Minibinder edits against a flowering-plant cyclin

The binder covered a mostly helical surface of G2/mitotic-specific cyclin S13-7-like, from Mesangiospermae, where nonpolar side chains lay among charged and polar ones. All structures and binding changes here came from a computational model that assessed predicted interfaces, and none was measured.

Target sequence: MENMKFFFAELGLMNYKTTISYCPSMLAAASIYAARSTLSKTPLWTQTLQHHIGYSEDQLTECAKQLVSYHLGAAESKLKAIYRKFSSPDRGAVAFFPPARNLLPPTTTDAASSS

Starting binder, 80 residues: DFEEVFEALDEMGIDTMDYDFAGDPEEIIRAWNEAVDREYGNDAKKRERLKRKIRVFVELMHEMGLVFKKFKEAEKLENQ

Computed backbone of the complex, before any changes:
Amino acid sequence: MENMKFFFAELGLMNYKTTISYCPSMLAAASIYAARSTLSKTPLWTQTLQHHIGYSEDQLTECAKQLVSYHLGAAESKLKAIYRKFSSPDRGAVAFFPPARNLLPPTTTDAASSS
Amino acid sequence: DFEEVFEALDEMGIDTMDYDFAGDPEEIIRAWNEAVDREYGNDAKKRERLKRKIRVFVELMHEMGLVFKKFKEAEKLENQ
């Protein structure tokens, strides 16, 4: 869990659009949400989390979807340094987890990602 | 744009996971600025640029670290 949420936090920080679109607290909460989704935690977001962190699941979903999309493409982009860092066994190899499918868009444009 | 920060941290052998970002950000900034001075001693423009980016980065990570701390407390309550 610790490594996974830092992985998403660093993915988000590497992308300037994310840093200007979401305040640090929302980015952190979305990183947690994305990490829980990737690790198949259930429930993904609880009232206790909402109370302590201050964001509802609905508020986090769009940011978390962006983070998971970054995970999906991390090996092929400017994010590959982060991907390599979190592929290390010392960091639990969290980059190798399958991207959370429930946060990925339908694959209507999957052909666009082919080289 | 933090790409240069992430590259510099890797080059300096700094692991962000070794730091408590919920703590005092000035302590982390000081330590990383000293590493920048050691690693890039002959490139004053790069040192100044990295130090500016590092301050912004660490301040953002501090705000995020406070949220991660709240998450840890919430997890404890849910587990027991």

The binder met the target through its first helix, the following loop and its third helix. Each candidate was made from the running best, initially the starting binder, and compared with it. All edits were to the binder, and the target's residues are labelled as such.

The first candidate, Asp1 to Ser, Phe71 to Met and Glu75 to Tyr, was predicted to leave binding about the same. On the third helix, Met71 kept target Lys5 and Ile32 but lost the ring's contacts with target Met1, Leu49 and Ile53. A new hydrogen bond from Tyr75 to target Arg36 may have compensated.

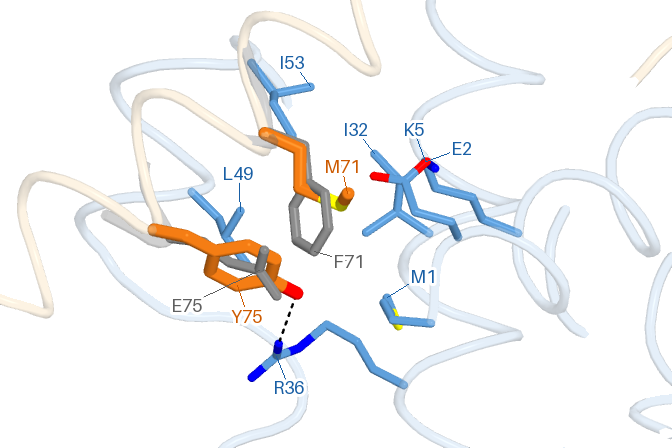
Phe71 to Met and Glu75 to Tyr near target Ile32 and Arg36, with old side chains gray, new ones orange and target residues blue. The close-ups each come from a single predicted structure, whose polar contacts are dashed; some don't hold up in repeat predictions, and the text doesn't count them.

Leu60 to Lys, Glu63 to Arg and Phe68 to Glu made little difference to predicted binding. Positions 60 and 63 still rested against target Pro24. Glu68 traded packing on target Phe6, Ala28 and Ile32 for a salt bridge with target Lys5, close to the like charge of target Glu2.

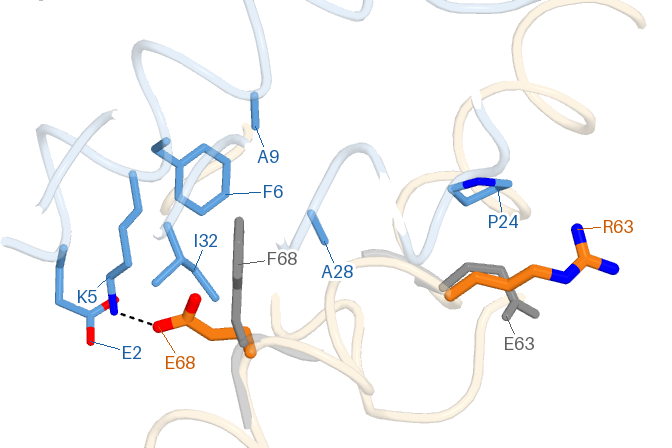
Phe68 to Glu and Glu63 to Arg with target Glu2, Lys5 and Pro24.

With Thr16 to Asp, Phe21 to Leu and Lys70 to His, predicted binding held steady. In the loop, Thr16 had hydrogen-bonded to target Glu10 and Lys85. Asp16 paired with the lysine but sat near the glutamate, so attraction and repulsion perhaps cancelled. Leu21 still touched target Phe6.

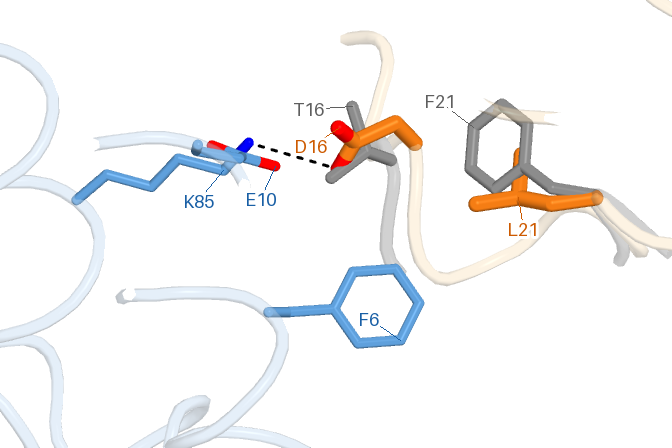
Thr16 to Asp and Phe21 to Leu with target Phe6, Glu10 and Lys85.

Phe2 to Ile, Asp15 to Glu and Glu78 to Thr were together predicted to be neutral. Position 2 shifted from target Leu13 to Met14, and Glu15 preserved the salt bridge with target Arg91. Thr78 kept touching target Thr48 but lost the hydrogen bond to target Thr46.

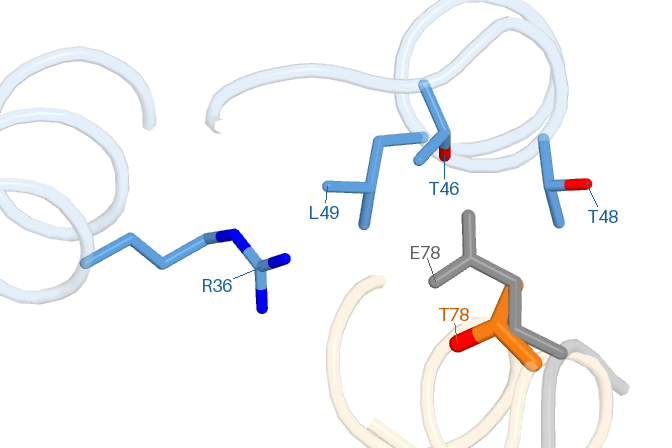
Glu78 to Thr near target Thr46 and Thr48.

Changing Phe6 to Tyr, Phe68 to Tyr and Phe71 to Tyr scarcely moved predicted binding. The hydroxyls at 68 and 71 allowed hydrogen bonds to target Ser31 and Arg36, respectively, while Tyr6 lost target Leu13 and Ile82. The new bonds may only have repaid the lost packing and the cost of taking hydroxyls out of water.

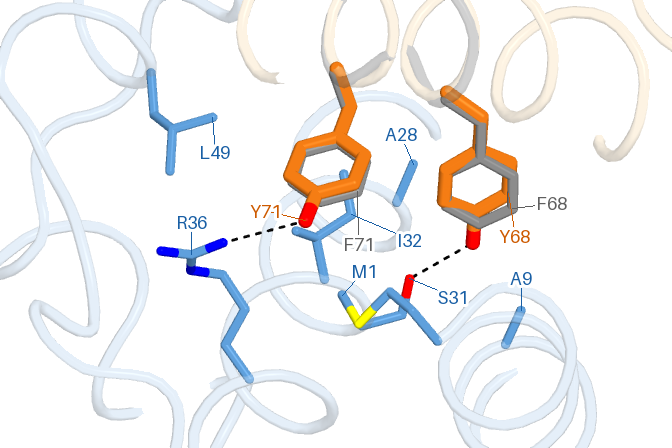
Phe68 to Tyr and Phe71 to Tyr with target Ser31, Ile32 and Arg36.

Asp1 to Gln, Leu60 to Lys and Glu78 to Asp were predicted to boost binding, and this candidate became the running best. Near the end of the third helix, the shorter Asp78 hydrogen-bonded to both target Thr46 and Thr48, where glutamate had bonded only to the former. Gln1 settled against target Tyr16, previously just grazed, and binder Glu3 gained a salt bridge with target Lys78. Lys60 merely kept target Pro24, so the gain plausibly arose near the chain's ends, though no edit was tested alone.

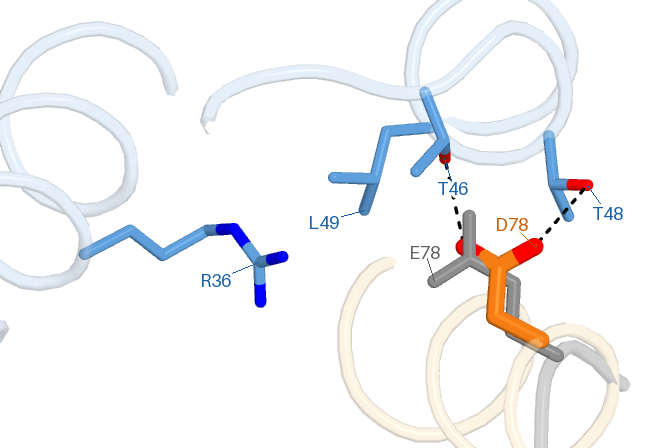
Glu78 to Asp near target Thr46 and Thr48.

The next candidate, Gln1 to Leu, Lys70 to Leu and Phe71 to Tyr, was predicted to diminish binding. Leu1 kept target Tyr16 and added Thr19, while position 70 remained marginal. Tyr71 again exchanged contact with target Lys5 for a hydrogen bond to target Arg36. That exchange had been tolerated earlier, so the contacts did not clearly explain the decline.

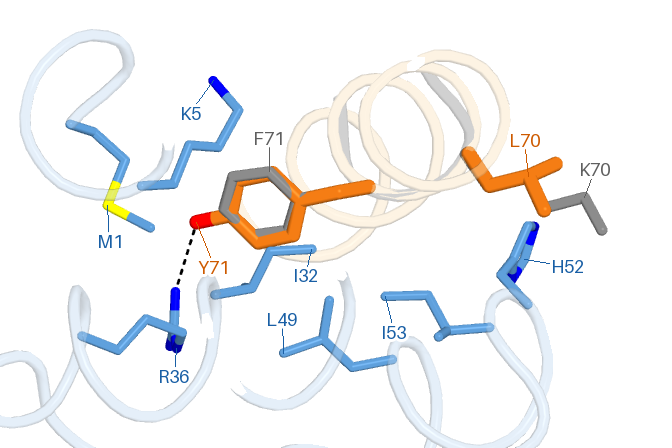
Phe71 to Tyr and Lys70 to Leu with target Arg36, His52 and Ile53.

Predicted binding stayed level after Phe57 to Ile, Met64 to Ile and Phe68 to Ile. Ile57 still met target Leu13, Ile64 lost target Leu27, and Ile68 swapped target Ala28 for Phe6. Elsewhere, binder Asp18 gained a salt bridge with target Arg91. This nonpolar patch seemed to accept differently shaped hydrophobic side chains.

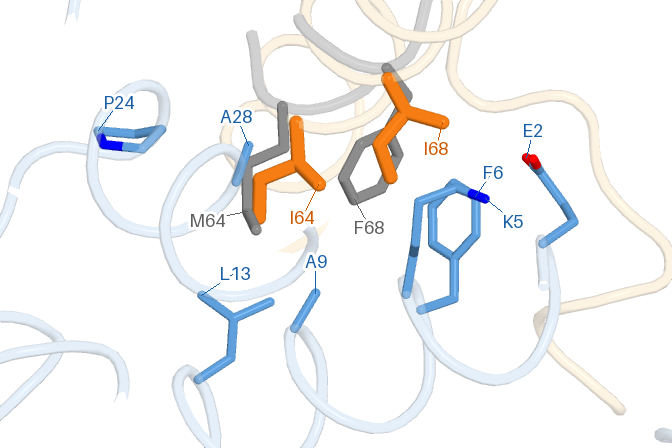
Met64 to Ile and Phe68 to Ile with target Phe6, Leu13 and Ala28.

Thr16 to Leu, Phe21 to Trp and Lys72 to Arg brought a predicted boost in binding and were carried forward. Leu16 gave up threonine's hydrogen bonds to lie against target Phe6 and Glu10, and Trp21 offered a larger ring to the same phenylalanine. Arg72 lost a salt bridge with target Glu2 and approached the like charge of target Lys5. Better nonpolar cover of target Phe6 may have outweighed that cost.

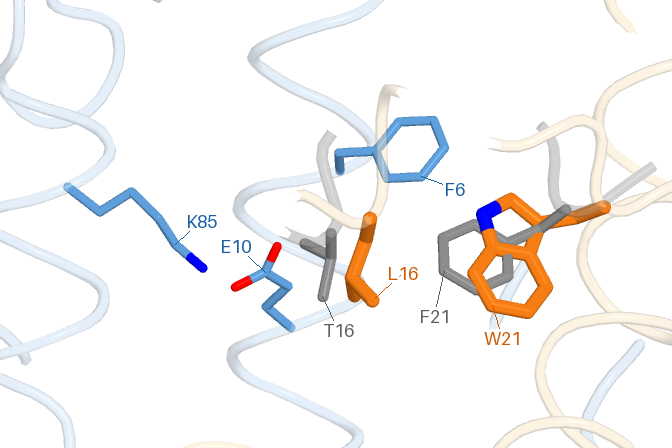
Thr16 to Leu and Phe21 to Trp with target Phe6, Glu10 and Lys85.

On the second helix, Glu27 to Pro and Glu39 to Arg were predicted to boost binding, and both joined the running best. Neither position had a lasting target contact before or after, so contacts did not explain the gain. An effect on the binder's fold or overall charge was possible.

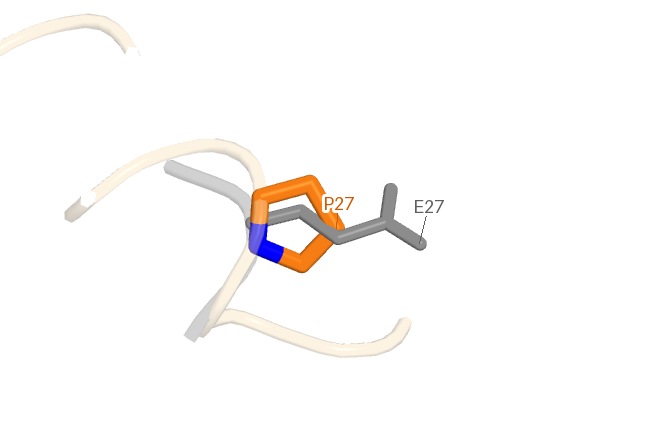
Glu27 to Pro, with no target residue near enough to draw.

Leu16 to Asn, Phe68 to Asn and Arg72 to Lys were predicted to diminish binding sharply. Asn16 regained hydrogen bonds to target Glu10 and Lys85, and Lys72 recovered its salt bridge. Asn68 hydrogen-bonded to target Lys5 but no longer covered target Phe6, Ala28 or Ile32. Glu68 had been tolerated in an earlier background, so the damage may have come from withdrawing both nonpolar side chains from target Phe6 together.

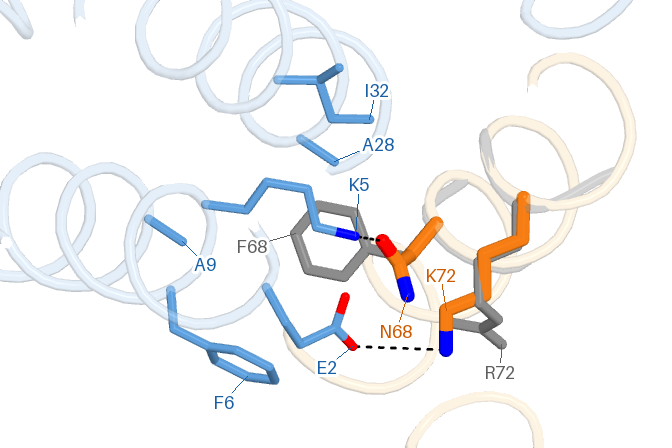
Phe68 to Asn and Arg72 to Lys with target Glu2, Lys5 and Phe6.

Ala31 to Glu and Glu63 to Gln left predicted binding much as it was. Position 31 stayed off the interface, and Gln63 still leaned on target Pro24. As with the earlier arginine, this suggested that charge mattered little at 63.

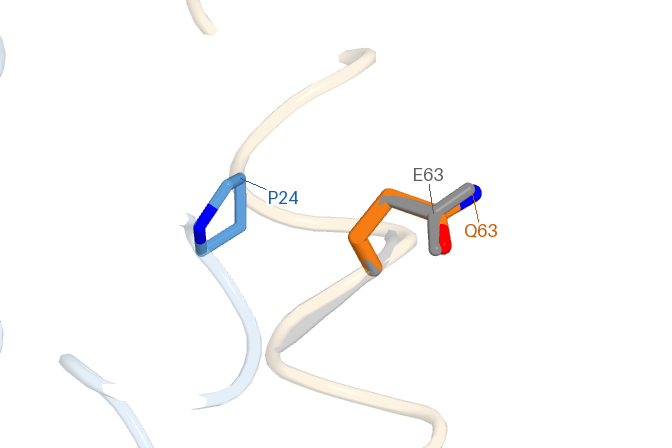
Glu63 to Gln beside target Pro24.

For Met64 to Phe, Ala74 to Asn and Asp78 to Glu, the prediction was diminished binding. Phe64 met the same target residues as methionine (Ala9, Leu13, Pro24, Leu27 and Ala28), though a rigid ring might have fitted less comfortably. Asn74 gained a hydrogen bond to target Thr48 but lost target His52. Glu78 let go of target Thr46, consistent with aspartate better suiting the threonine pair.

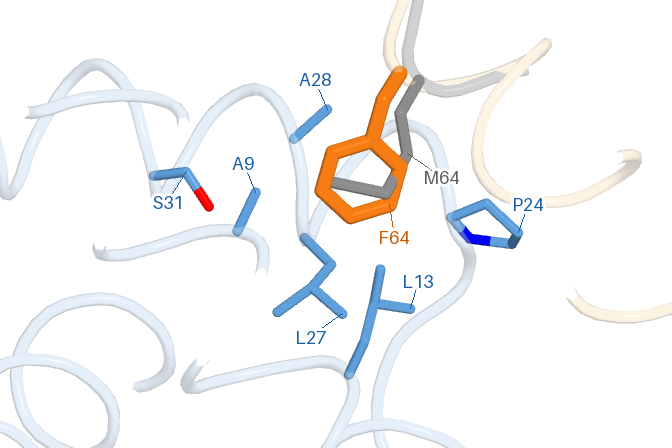
Met64 to Phe among target Ala9, Leu13, Pro24, Leu27 and Ala28.

Asn42 to Gly, in a loop, and Glu48 to Ala, early in the third helix, had no appreciable effect on predicted binding. Neither the old nor the new residues engaged the target.

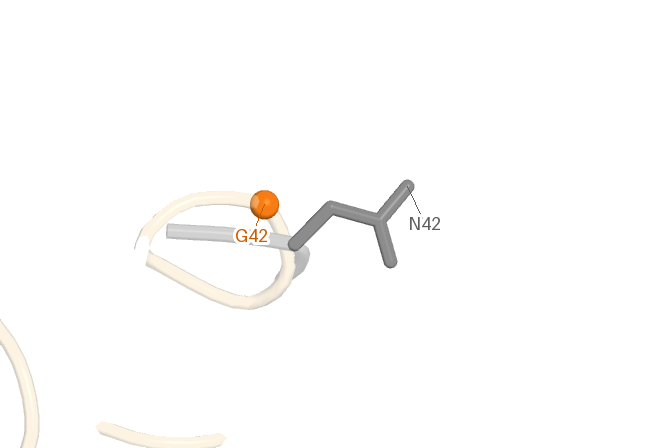
Asn42 to Gly, with no target residue within drawing range.

A candidate combining Glu34 to Ala, Asn42 to Gly and Lys45 to Ala was predicted to bind about as well as the running best. These side chains had no stable target contacts to lose, and their replacements made none.

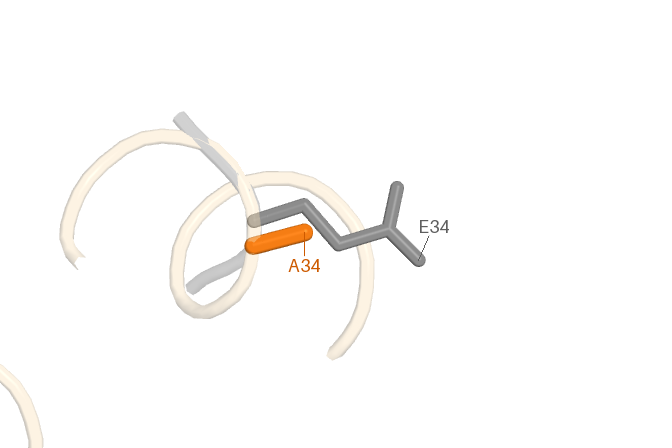
Glu34 to Ala, with no target residue close enough to show.

Phe6 to Val and Leu16 to Lys were predicted to diminish binding. On the first helix, the small Val6 kept target Met14 but lost target Glu10 and Leu13, and binder Phe2 also came away from target Leu13 and Thr19. Lys16 retained leucine's contacts and formed a salt bridge with target Glu10, but lay near target Lys85. Thinner packing, repulsion or both could have been responsible.

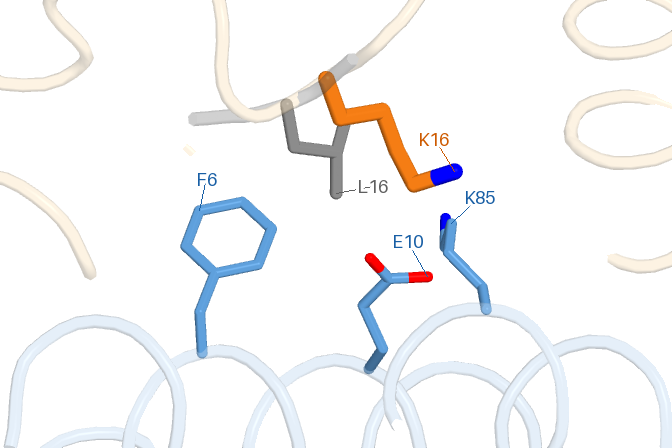
Leu16 to Lys with target Phe6, Glu10 and Lys85.

The overall best carried Asp1 to Gln, Thr16 to Leu, Phe21 to Trp, Glu27 to Pro, Glu39 to Arg, Leu60 to Lys, Lys72 to Arg and Glu78 to Asp. Together these were predicted to boost binding greatly over the start, with a confidently modelled interface.

Final sequence: QFEEVFEALDEMGIDLMDYDWAGDPEPIIRAWNEAVDRRYGNDAKKRERLKRKIRVFVEKMHEMGLVFKKFREAEKLDNQ

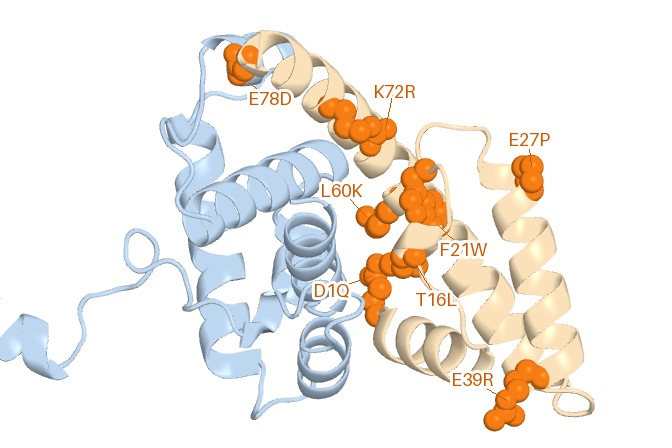
The final complex, with the target pale blue, the binder pale orange and side chains that differ from the start as orange spheres.

Because edits came in groups, preferences at single positions remained inferences. The predictions favored a nonpolar third-helix face, with Met64, Val67, Phe68 and Phe71 covering the target around Leu13, Ala28, Ile32 and Ile53, and a small Ala74 beside them. They also favored a bulky hydrophobic residue at binder position 6, and Leu16 and Trp21 over target Phe6. At the edges, the favored design placed the short Asp78 at target Thr46 and Thr48 and Gln1 at target Tyr16, with acids at 3 and 15 facing target Lys78 and Arg91. Pro27 and Arg39 were favored as a pair without steady target contact. The predictions argued against combinations that shrank position 6, put a ring at 64 while lengthening 78, or joined leucines at 1 and 70 with Tyr71, and most strongly against trading nonpolar packing at both 16 and 68 for hydrogen bonds.